We began with a helical minibinder of 64 residues, which lay with its first and third helices against the strands and an adjoining loop of the glycine cleavage system H protein from Coxiella burnetii. Every structure and binding outcome here came from computational prediction, with nothing measured.

This was the target: MAEFPAELYYSKNHEWMRKESDETFTVGITDHAQEQLGDLVFVELPETNIHVDAGDEVAVVESVKTAADVYSPLSGKVIEINNALENEPATVNRDPYGDGWLYRITIDDEKELNDLLDADGYQTLIEAES

And this was the starting binder: SRRFERALEKYAARLRTLIVLNGLEGQEEEFIRRYVELARRLGDPKKAYRRIFDELVRYAEENQ

This is the structural model for those sequences.
């Protein structure tokens, strides 16, 4: 069964977010998403210092069979990207909630968090989709 | 433009990688030619790549 870390926020597009101690958020794709995609061969990350709106396409992840857009769950500014993924995209598959993170963002409005799912809500979502 | 040509080359290289990973080296010239033609017609290498990507995957499934 896929894992659903309790401390994360989840989107309907299979992204996770972790609030960090400095109030930034780390963004990645869920364990469920990486299983559906298969082993990644390419990850396209955004430029830093760009502003994005909730729902914008921010990154791309690709396996040999599927290319998928990664959306921002929240509005904000991209402040950091995971450069290690350029050389080793499969880190996303091996450690989606840890070393497989994609980018980090400051957010415009914490009220947008209310639109995200907790672990139980996300688990319910993916069980309904299967 | 210079941005278009850089994007064109980037996605061509990526398509060549996918061709090799799918065992389709014999079809490389055809997939690349079609990708380039579509990218120029659309003015959008990323969109062309995504379409040819899908065609390549379907071809691989039908011929394996």
């Amino acid at each position: 069964m896929a894992e659903f870390p309790a401390e994360l926020y989840y989107s309907k597009n299979h992204e996770w977010m972790r609030k960090e101690s400095d109030e930034t958020f780390t963004v990645g794709i869920t364990d469920h998403a990486q299983e559906q995609l298969g082993d990644l061969v390419f990850v396209e990350l955004p430029e830093t210092n760009i502003h994005v709106d909730a729902g914008d396409e921010v990154a791309v992840v690709e396996s040999v069979k599927t290319a998928a857009d990664v959306y921002s769950p929240l509005s904000g500014k991209v402040i950091e990207i995971n450069n290690a993924l350029e050389n080793e995209p499969a880190t996303v598959n091996r450690d989606p909630y840890g070393d497989g993170w994609l980018y980090r963002i400051t957010i415009d409005d914490e009220k947008e968090l209310n639109d995200l799912l907790d672990a139980d809500g996300y688990q319910t979502l993916i069980e309904a989709e299967s | 433009s210079r941005r278009f040509e850089r994007a064109l080359e980037k996605y061509a290289a990526r398509l060549r990688t996918l061709i090799v990973l799918n065992g389709l080296e014999g079809q490389e010239e055809e997939f690349i030619r079609r990708y380039v033609e579509l990218a120029r017609r659309l003015g959008d290498p990323k969109k062309a790549y995504r379409r040819i990507f899908d065609e390549l995957v379907r071809y691989a499934e039908e011929n394996q």

On the binder's first helix, K10 formed a salt bridge with target E44, and Y11 hydrogen-bonded to the same glutamate. Binder R14 paired with target E44 and E62 while resting against F42. Further along, binder L18 touched target V64, and binder L21 covered target V41 and V64.

On the third helix, binder Y49 leaned on target E62 and hydrogen-bonded to it, while binder R50 touched target A67 and paired with D69. Binder F53 lay across target K65, T66 and A67, and binder V57 also met that lysine. Each variant changed the binder and was compared with the best design so far, the incumbent.

Predicted affinity following F53R turned out about the same. The phenylalanine had covered target K65 through A67, whereas the arginine kept A67 and added a salt bridge to target E62. Elsewhere, binder N22 and K46 made polar contacts with target K65 and E44, respectively, but binder L21 left target V41 and binder R50 left target A67. Those gains and losses may have cancelled, and the starting design remained the incumbent.

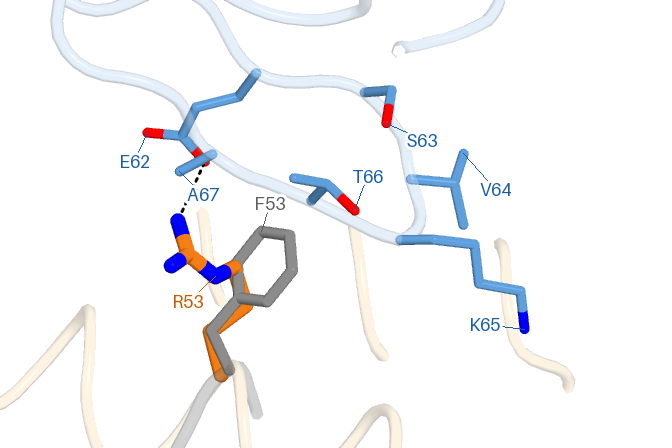
F53R beside target E62 through A67, with the old side chain in gray, the new one in orange and target residues in blue. Here and below, any dashes link polar atoms that lie close in one sampled model; a bond that most other predictions lack is treated as absent in the text.

With T17E, F53R and D54E together, predicted binding went up. Binder T17 had made no lasting contact, but E17 rested on target F42. Binder R53 again met target E62 and A67, and now also hydrogen-bonded to the backbone of S63 and V64, a setting that suits arginine's charged, donor-rich tip. Binder position 54 had no steady partner before or after, and binder K46 gained a salt bridge to target E44.

Since F53R alone had been neutral, the gain seemed to need at least one of its companions, though we could not tell which. All three changes were carried forward.

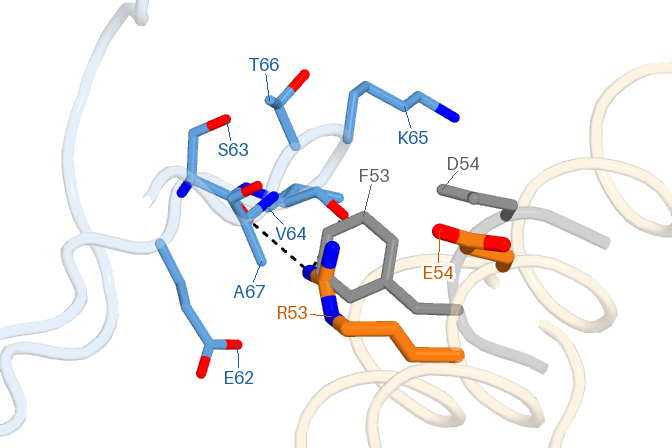
F53R and D54E, shown with target E62 through A67.

The binder with N22M roughly matched the incumbent in predicted binding. The asparagine had only grazed target V64, and methionine settled against it. Binder L18 moved from target F42 to V64, binder L21 lost V64, and binder K46 traded target E44 for E57 and D69. This looked like a reshuffling of contacts with no net benefit, and the change was dropped.

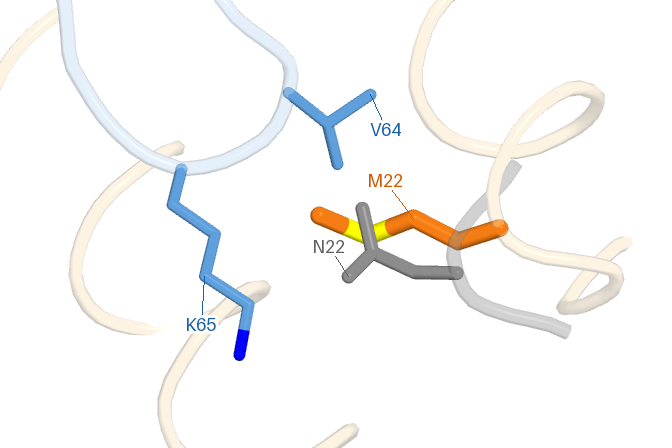
N22M beside target V64 and K65.

When K10Y was made, the binder was predicted to bind far worse. The lysine had paired with target E44, and with tyrosine there the binder could not be placed reliably, leaving no new contacts to read. Losing a positive charge beside that glutamate may have mattered, as may the bulk of the ring. We kept K10.

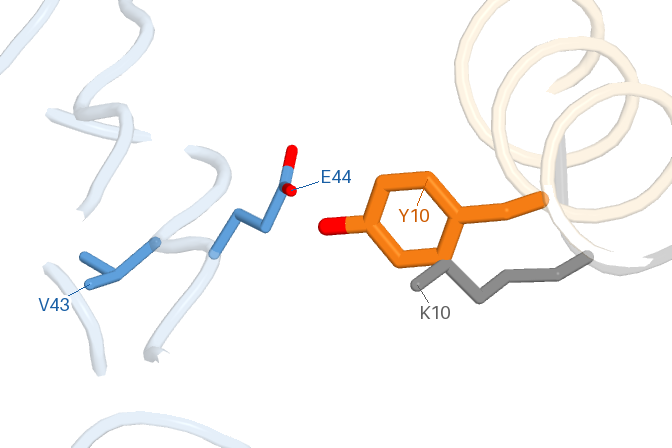
K10Y with target V43 and E44.

Introduced into the incumbent, N22K was a setback for predicted binding. Where asparagine had brushed target V64, lysine hydrogen-bonded to its backbone. Binder R3 also reached target E47, binder R53 reached the backbone of target T66, and binder L18 shifted from target F42 to V64. However, binder K10 lost target E44, and binder R50 lost target A67. The new bonds perhaps came at the expense of more useful contacts, and N22 stayed.

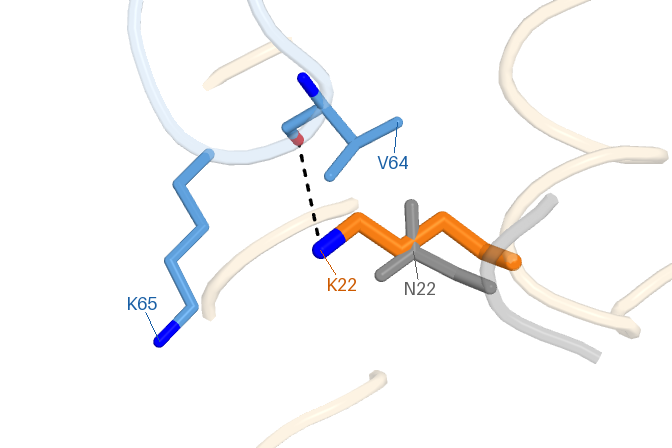
N22K with target V64 and K65.

Computed affinity following E17Y turned out essentially unchanged. The glutamate had touched target F42, and the larger tyrosine spanned both V41 and F42. Binder R3 gained a salt bridge to target E47, while binder L21 came away from target V64. Wider coverage in one place may have been offset next door, and the incumbent stood.

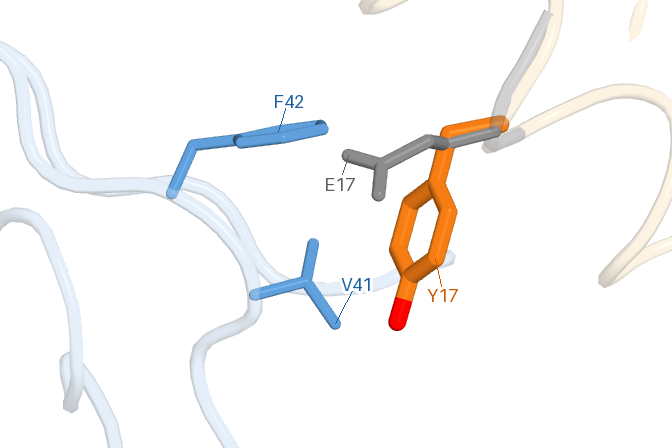
E17Y beside target V41 and F42.

With K46R, predicted binding went down. Both lysine and arginine formed a salt bridge to target E44, and no other contact changed, so the contacts did not explain the result. Even a swap that preserved charge could carry a cost. K46 was retained.

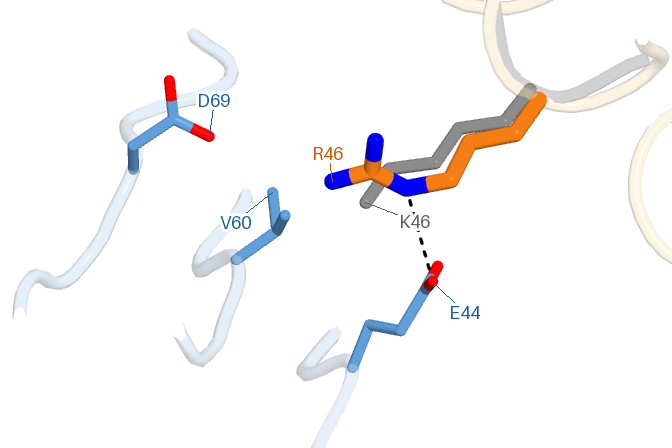
K46R with target E44, V60 and D69.

The binder with L18Y underperformed the incumbent by a wide margin in the prediction. The leucine had rested on target F42, and the tyrosine variant gave no trustworthy arrangement of the complex. A plausible reading was that this greasy patch had room for leucine but not for a longer, rigid ring tipped with a hydroxyl. The change was discarded.

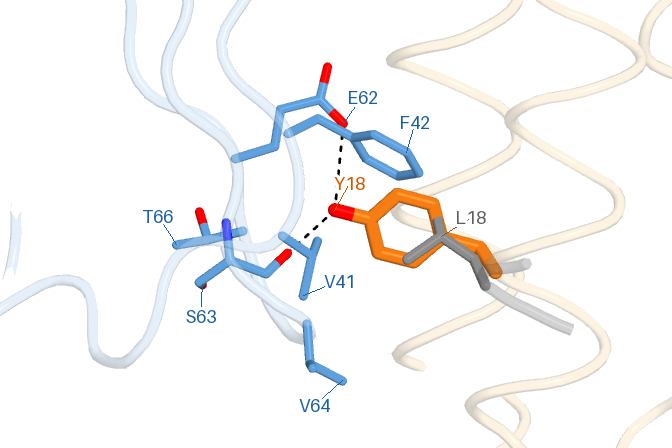
L18Y among target V41, F42, E62, S63, V64 and T66.

When K10H, R14M and R53Y were made together, the binder was predicted to bind far worse. The old residues had supplied salt bridges to target E44 and E62, and binder R53 had also held the backbone of the target loop. No dependable placement emerged for the variant. Stripping so much positive charge from opposite an acidic surface was a likely cause, although this variant could not apportion the blame. None of these changes was kept.

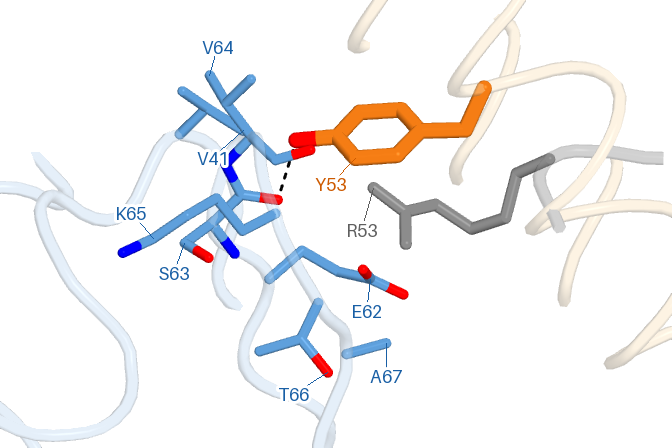
R53Y with target V41 and E62 through A67.

Introduced into the incumbent, L56A was a slight improvement for predicted binding. Neither leucine nor alanine held a steady contact with the target, and the only shift at the interface was binder L18 moving from target F42 to V64. The smaller side chain may have let the helices settle differently, but the contacts offered no direct explanation. A56 was carried forward.

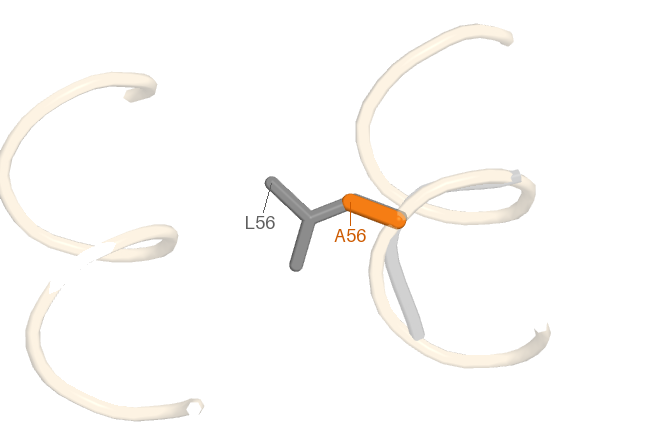
L56A, with no target residue near enough to be drawn.

Predicted affinity following E17I turned out higher. Both side chains lay against target F42, so the difference probably came from the nature of that contact. Isoleucine offered the ring a compact hydrocarbon surface, and it removed a negative charge from a binder facing acidic residues. Tyrosine had also removed that charge without helping, albeit before L56A, which suggested that shape mattered too. I17 joined the incumbent.

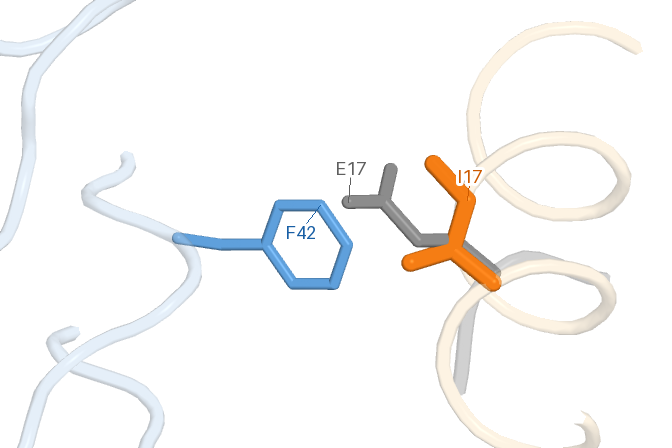
E17I beside target F42.

With N22L, predicted binding stayed about where it was. In this incumbent, binder N22 hydrogen-bonded to target K65, and leucine exchanged that bond for nonpolar contact with target V64. As with methionine earlier, more hydrocarbon against that valine apparently brought no net gain, and the asparagine remained.

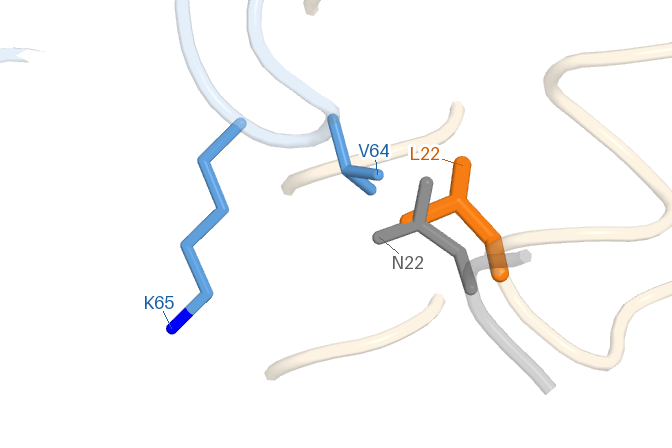
N22L alongside target V64 and K65.

The binder with R14M fell far below the incumbent in predicted binding. Methionine preserved the contact with target F42 but lost arginine's salt bridges to E44 and E62. Binder R3 picked up target E47, and binder R53 shifted its packing from target A67 to E62, without making up the loss. Because the F42 contact survived, this single change pointed to charge pairing as the main contribution of binder R14, which was kept.

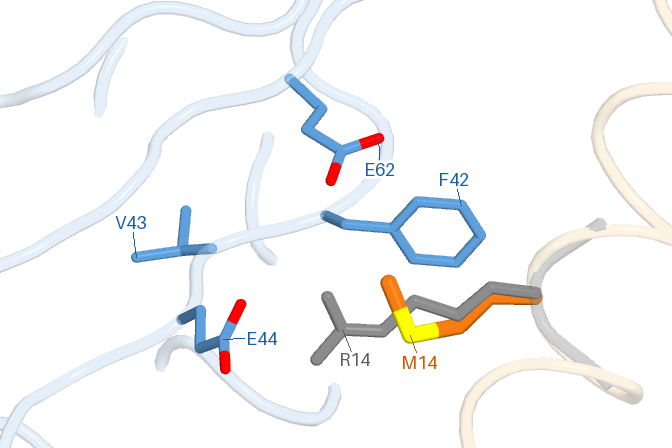
R14M with target F42, V43, E44 and E62.

When L18W, R50L and E61Y were made together, the binder was expected to bind far worse. Binder L18 had nestled against target F42 and V64, binder R50 had touched target A67 and paired with D69, and binder E61 had only skimmed target K65. The variant's position on the target was too uncertain to interpret. Crowding by tryptophan would have echoed L18Y, but the lost arginine or the new tyrosine could also have contributed. The incumbent stood.

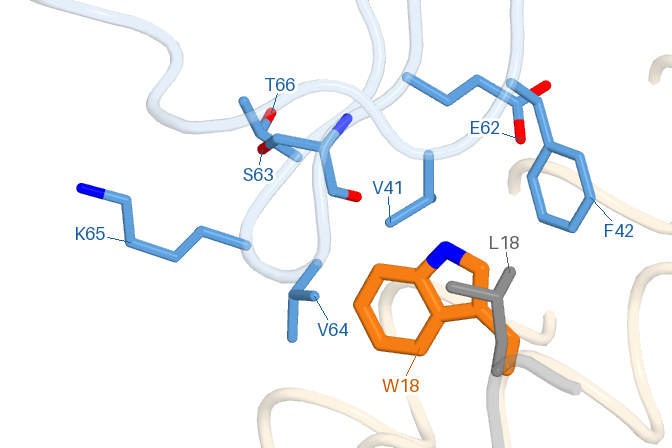
L18W among target V41, F42 and E62 through T66.

The best design overall thus carried T17I, F53R, D54E and L56A. It was predicted to bind far better than the start, with moderate confidence in the modelled interface.

This was its sequence: SRRFERALEKYAARLRILIVLNGLEGQEEEFIRRYVELARRLGDPKKAYRRIREEAVRYAEENQ

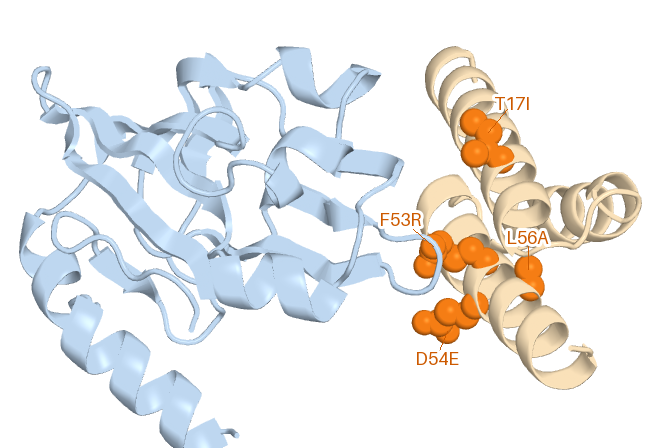
The whole final complex, with the target in pale blue, the binder in pale orange and the side chains that differ from the start as orange spheres.

So what did this target want? The predictions favored positive side chains opposite its acidic strands: binder K10 and K46 at target E44, binder R14 between target E44 and E62, and binder R50 at target D69, supported by hydrogen bonds from binder Y11 and Y49. Binder R53 linked target E62 to the loop backbone, though it came with a gain only in combination. Against target V41, F42 and V64, they favored medium-sized aliphatic side chains, as in binder I17, L18 and L21.

On the binder, the things to avoid were giving up the charge of R14, putting tyrosine at position 10 or a bulky aromatic at 18, and exchanging K46 for arginine. At position 22, nothing tried beat asparagine. Above all, the predictions favored a compact hydrophobic patch with well-placed positive charges beside it.